# Editing a nanobody against NapD

The target is NapD, the periplasmic nitrate reductase chaperone of Zhouia amylolytica: MPIISYLAHPYKGKKDNLVQEILRVKGCEVIPAQNEELLIVVTETSSKQEEEILKAKLDAIPSMKLLTMVSGFETPID

The binder is a nanobody (VHH) that starts as: QVQLVESGGGSAQPGGSLRLSCAVSGSNFEIFVMGWFRQAPGKQRELVARIRSIGDRINYADSVKGRFTISRDNGWNTVYLQSNSLKPEDSAVYYCNVYVVHLDDYSAGYYWGQGTQVTVSS

The site spans NapD's strands, where hydrophobic I3, L7, I31, I40 and V42 accompany acidic E29 and E44, and its loops, including a tail from V70 to I77. Numbering is sequential along each chain, not by an antibody scheme. All structures and binding outcomes here are computed predictions, and none comes from an assay. Edited residues always belong to the binder.

## 1. A108→M/G109→E

In CDR3, A108 forms a backbone hydrogen bond with target F73, which G109 only grazes. The mutant is predicted to impair binding. M108 lies against target I3, S5 and F73, but the pose shifts and binder Y99 loses its hydrogen bond to target S5. Larger side chains may fit poorly here, though either edit could be responsible.

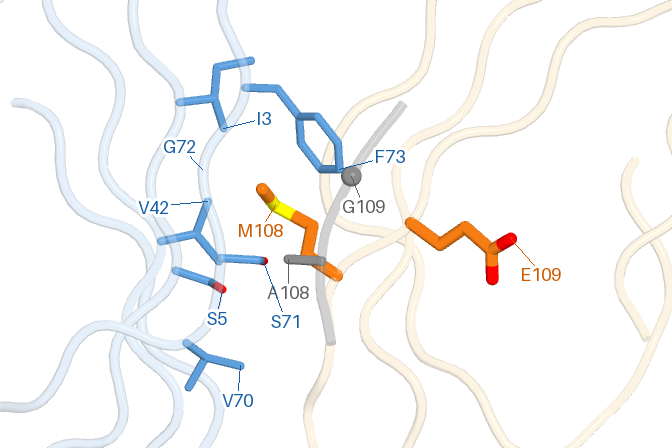
A108→M/G109→E, with old side chains gray, new ones orange and target residues, including I3, S5 and F73, blue. Here and below, any dashes link polar atoms that lie close in one sampled model; some don't hold up in repeat predictions, and the text doesn't count them.

## 2. R52→Y/Y106→N

R52 in CDR2 forms a salt bridge with target E44. Y106 in CDR3 nestles against target L7, A33, L38 and I40 and hydrogen-bonds to E36. Predicted affinity is far lower, and the binder cannot be placed reliably. Losing the charge pair, the aromatic packing or both is a plausible cause.

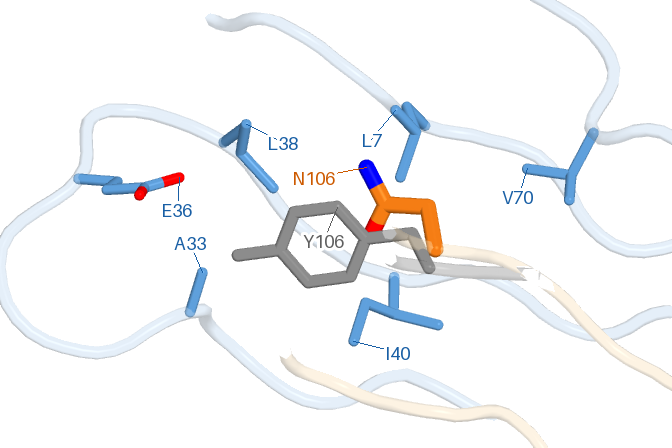
Y106→N, laid onto the earlier pose, among target L7, A33, E36, L38 and I40.

## 3. R57→F/G109→R

R57 in CDR2 brushes target G27, as G109 does target F73. This pair is predicted to impair binding severely, leaving the starting design as the running best. No dependable pose emerges, and such light original contacts do not explain the loss.

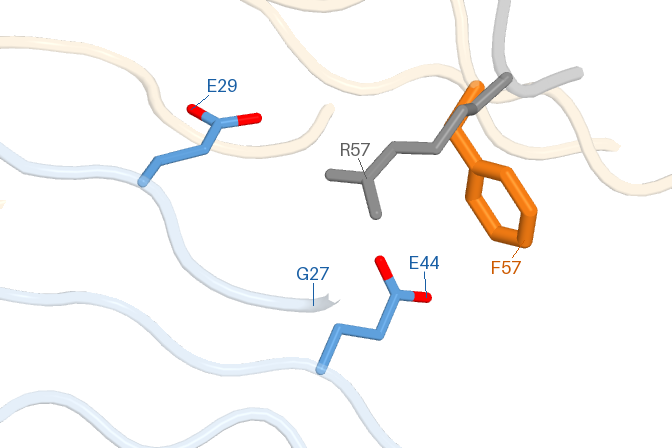
R57→F near target G27, E29 and E44.

## 4. S53→K

S53 in CDR2 hydrogen-bonds to target E29. With lysine, predicted affinity is higher, and the mutant becomes the running best.

K53 itself hardly reaches E29, but binder R52 gains target M1, and binder I54 gains target G27 and V42. Some contacts lapse, including the salt bridge from binder R50 to target E44. The benefit may come from positive charge near an acidic patch, or from the resettling of CDR2.

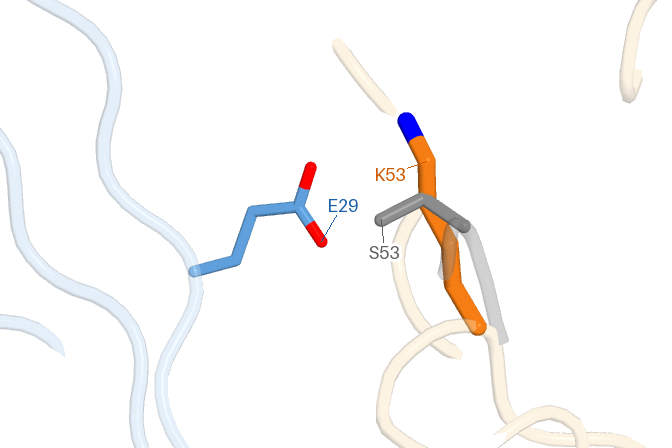
S53→K beside target E29.

## 5. E30→R/Y110→W

E30 in CDR1 rests on target I31. Y110 in CDR3 lies against target I3 and E74, and its backbone pairs with those of F73 and T75. The edits are predicted to improve binding, and both are carried forward.

The new residues keep the same partners, while binder I54 adds target C28. Arginine may suit the acidic surroundings better than glutamate, and the larger indole may cover target I3 more fully, but their contributions cannot be separated.

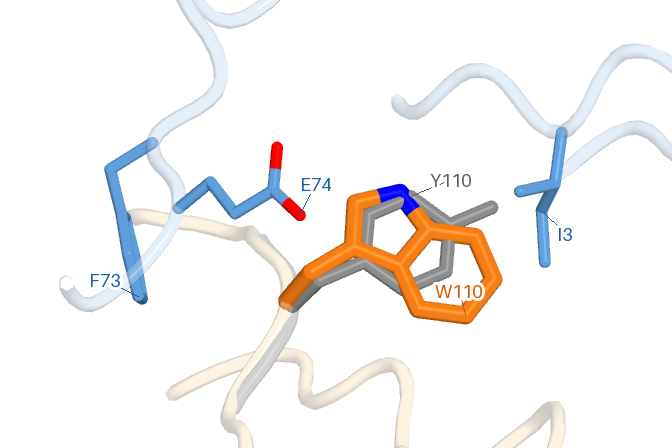
Y110→W with target I3, F73 and E74.

## 6. Y106→W/Y111→I

Y106 joins hydrophobic packing to a hydrogen bond with target E36, while Y111 in CDR3 leans on target F73 and T75. Predicted affinity is lower than for the running best. W106 retains the hydrophobic partners but loses E36, I111 loses F73, and binder V101 leaves target I40. Hydrophobicity alone seems an incomplete substitute for at least one of these tyrosines.

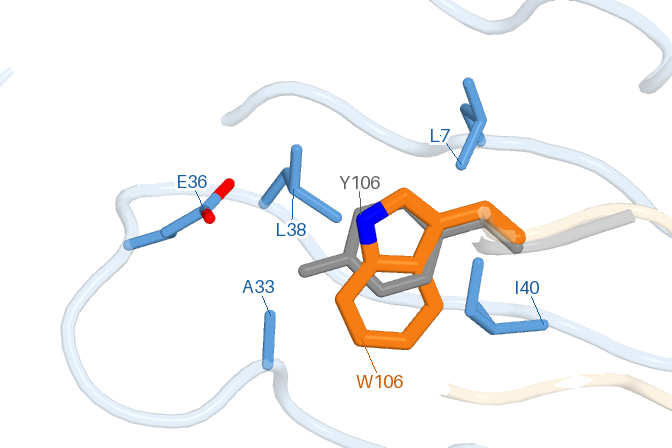
Y106→W among target L7, A33, E36, L38 and I40.

## 7. Y106→D/S107→G

Beside Y106 and the hydrophobic patch it covers, S107 skims target V70 and F73. The mutant is predicted to impair binding greatly. Of the tyrosine's partners, D106 keeps only target L7. A short, charged side chain probably suits neither the nonpolar surface nor nearby target E36, and glycine may also loosen the loop.

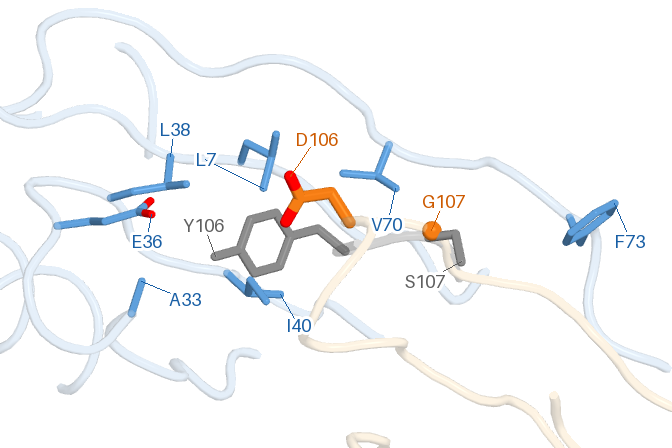
Y106→D/S107→G with target L7, E36, I40, V70 and F73.

## 8. V33→G/K53→R

V33 in CDR1 lightly contacts target I3 and E44, and in the running best K53 now forms a salt bridge with target E29. Predicted affinity is essentially unchanged, so neither edit is kept. R53 gives up the bridge, but binder R30 takes it over, and the backbone of binder I54 hydrogen-bonds to target E44. These exchanges may cancel out.

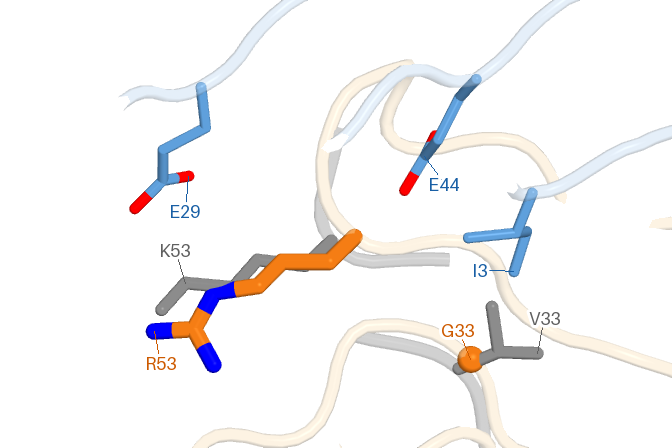
V33→G/K53→R near target I3, E29 and E44.

## 9. Y99→M

Y99 in CDR3 sits against target I3 and hydrogen-bonds to S5. This edit alone makes predicted affinity far lower, and no trustworthy pose is found. Methionine is hydrophobic but lacks the rigid ring and the hydroxyl, so one or both probably matter.

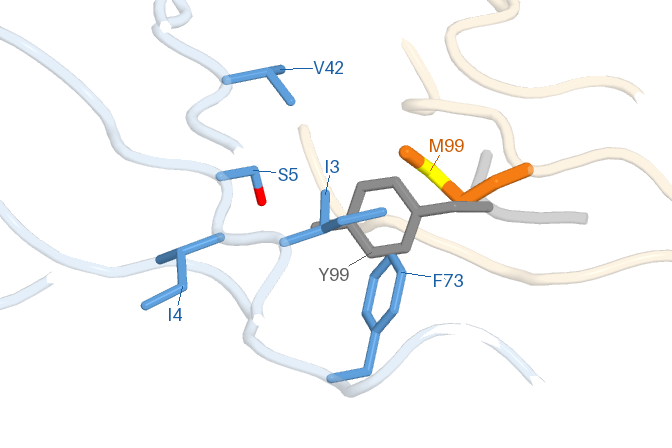
Y99→M near target I3, S5, V42 and F73.

## 10. S107→V/G109→P

S107 makes only glancing contact with target V70 and F73, and G109 with F73. The pair is predicted to impair binding sharply. Binder A108 loses its backbone hydrogen bond to target F73, binder H102 also leaves F73, and framework R45 leaves target I77. Proline and branched valine both restrict the backbone, and either may disturb its pairing with the target's tail.

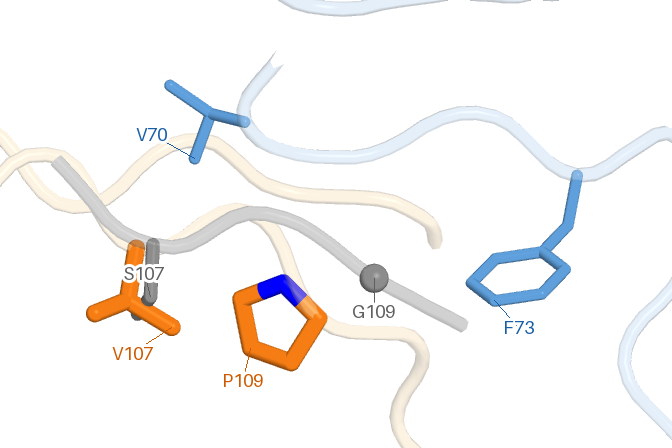
S107→V/G109→P beside target V70 and F73.

## 11. L103→N

In the running best, L103 in CDR3 presses against target I31. Predicted affinity is much lower with asparagine, which makes no lasting contact with the target. Since the two side chains are similar in size, the likely cause is the loss of nonpolar surface against I31.

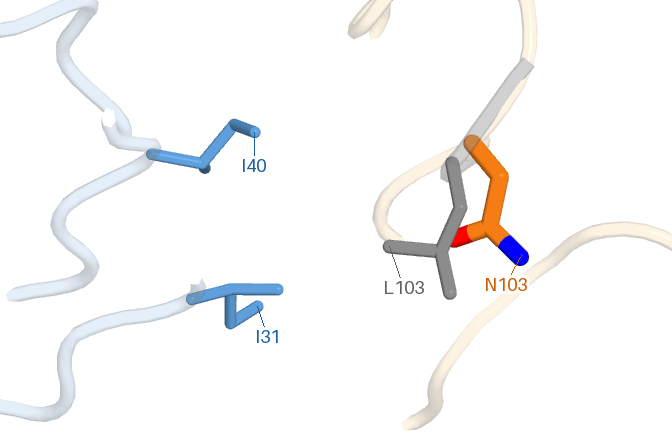
L103→N near target I31 and I40.

## 12. S107→Y

S107 lies at the edge of contact with target V70 and F73. Tyrosine leaves predicted binding about the same, and serine stays. Y107 settles against target S71 and F73, and binder A108 gains a backbone hydrogen bond to S71. Added contacts need not raise predicted affinity, perhaps because ordering a large side chain has its own cost.

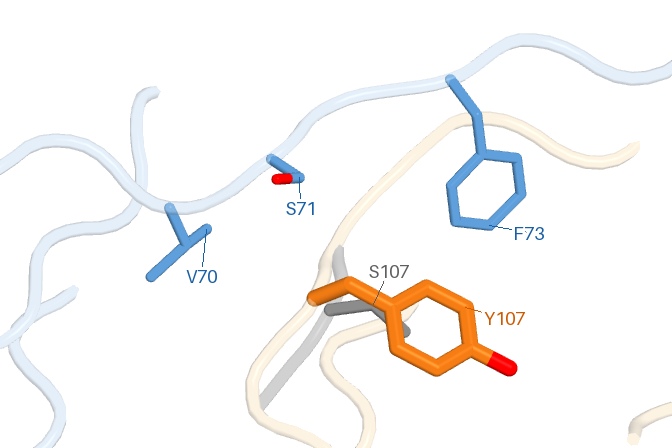
S107→Y with target V70, S71 and F73.

## 13. I31→V/D105→T

Neither the binder's I31, in CDR1, nor its D105, in CDR3, touches the target consistently. The mutant is predicted to improve binding and becomes the running best. The new residues make no stable contact either, so contacts do not explain the gain. Removing a negative charge near an acidic target, or subtly reshaping a loop, might contribute.

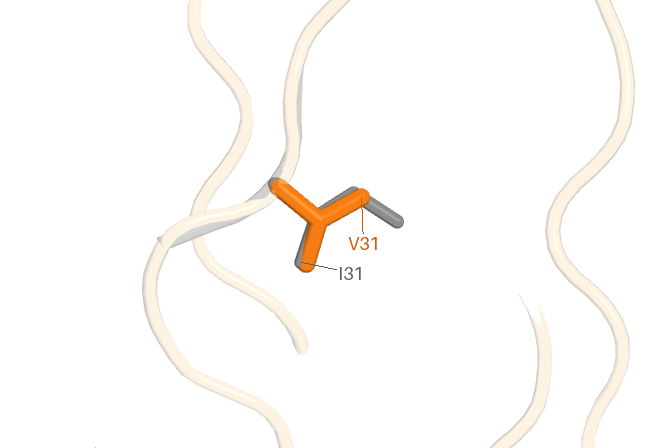
Binder I31→V, with no target residue close enough to be drawn.

## 14. F32→R

F32 in CDR1 lies across target E29, I31 and V42. With arginine, predicted affinity is lower. R32 forms a salt bridge with E29 but abandons I31 and V42, while binder L103 loses target I31 and binder I54 loses target C28. The new charge pair apparently does not repay the lost hydrophobic packing.

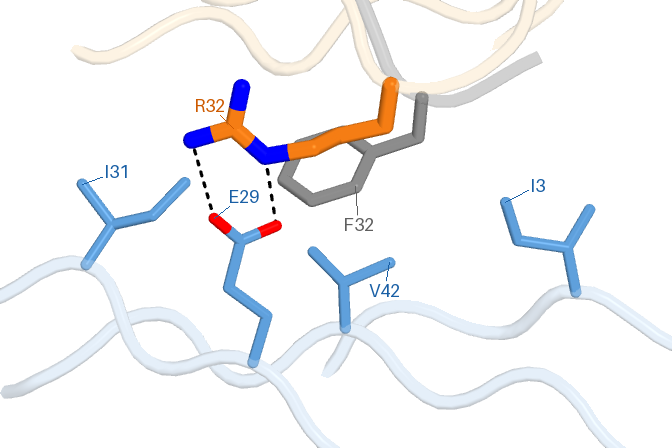
F32→R among target I3, E29, I31 and V42.

## 15. F32→N/G109→L

F32 covers target E29, I31 and V42, while G109 just reaches target F73. Together the edits are predicted to impair binding severely. N32 hydrogen-bonds to E29 and keeps V42 but loses I31, and L109 finds no steady partner. Along the tail, the binder gains packing at target T75 and P76 but loses some at F73 and I77. Both regions may contribute to the drop.

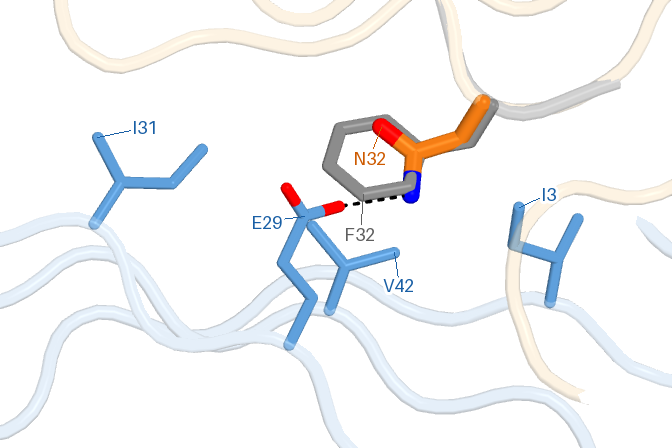
F32→N among target I3, E29, I31 and V42.

## 16. I54→N/A108→I

I54 in CDR2 fits against target G27 to E29 and V42 to E44, and A108 pairs its backbone with target F73. Predicted affinity is far lower, with no reliable pose to inspect. Asparagine may forfeit the nonpolar packing, while a bulky isoleucine at 108 may hinder the backbone pairing.

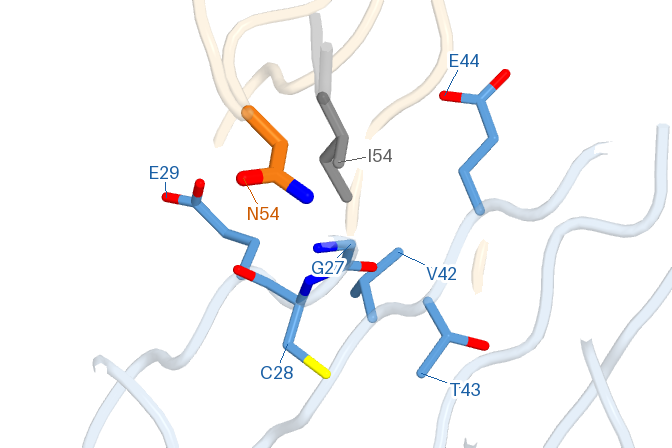
I54→N between target G27 to E29 and V42 to E44.

## 17. I54→T/G109→S

I54 spans the target strands carrying C28 and V42, and G109 grazes target F73. The mutant is predicted to impair binding greatly. T54 retains only target G27, binder K53 loses its salt bridge to target E29, and framework R45 and Y95 leave target I77. Threonine may be too small and polar to span the strands, although the serine could share the blame.

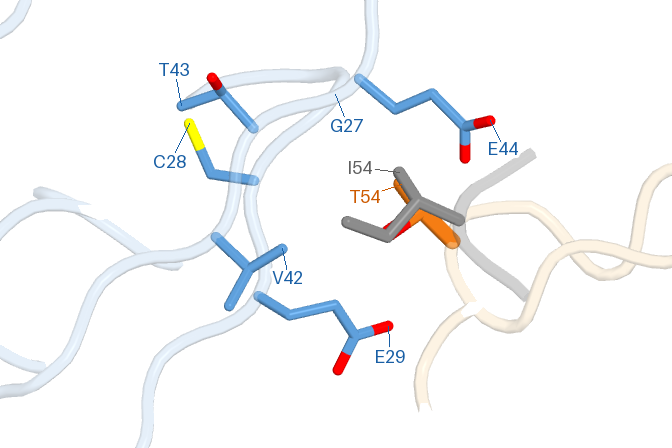
I54→T with target G27 to E29 and V42 to E44.

## 18. I54→S/Y99→Q

I54 rests on those same strands, while Y99 engages target I3 and S5. Predicted affinity is much lower, and the complex cannot be modelled with confidence. Both edits trade a packing side chain for a smaller polar one, which probably weakens separate parts of the interface at once.

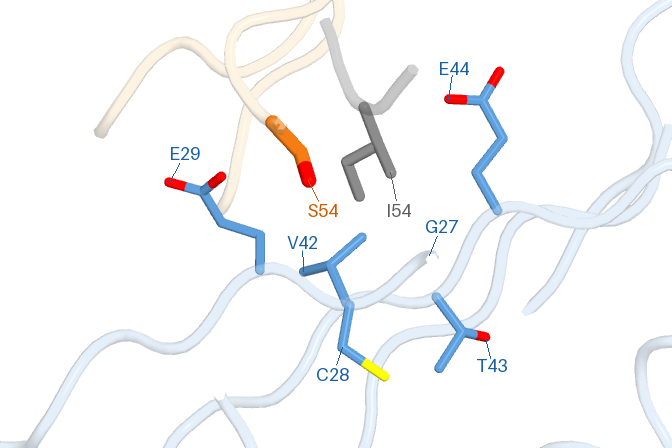
I54→S beside target G27 to E29 and V42 to E44.

## The final design

The best design overall is mutant 13: QVQLVESGGGSAQPGGSLRLSCAVSGSNFRVFVMGWFRQAPGKQRELVARIRKIGDRINYADSVKGRFTISRDNGWNTVYLQSNSLKPEDSAVYYCNVYVVHLDTYSAGWYWGQGTQVTVSS

It carries E30→R/I31→V/S53→K/D105→T/Y110→W. Its predicted affinity is far higher than that of the starting design, and its interface is modelled with confidence.

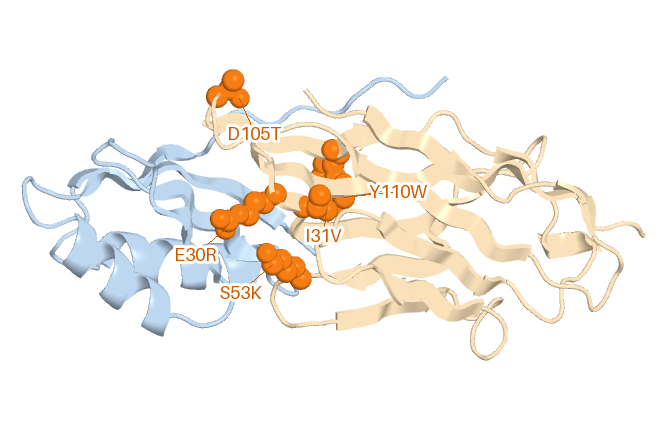
The final complex, with NapD pale blue, the nanobody pale orange and side chains that differ from the start as orange spheres.

## What NapD wants from a binder

The predictions favor hydrophobic cover for the target's strands: phenylalanine at binder position 32 over target I31 and V42, and leucine at 103 against target I31. They favor tyrosine where packing and hydrogen bonding meet, at 99 for target I3 and S5, and at 106 for the patch around target L7 and E36. Isoleucine at 54 also appears important, although 54 and 106 are only ever edited alongside other positions.

Along the target's tail, the favored designs keep backbone hydrogen bonds from binder A108, W110 and W112, aromatic side chains at 110 and 111, and framework R45 and Y95 against target I77. Glycine is the safest choice at 109: every mutant replacing it has lower predicted affinity, though each carries another edit too.

Near target E29 and E44, the predictions favor positive side chains at binder 52 and 53, and possibly 30. They disfavor gaining charge at the expense of packing, putting small polar residues in place of the hydrophobic anchors, and disturbing the CDR3 backbone where it pairs with the tail.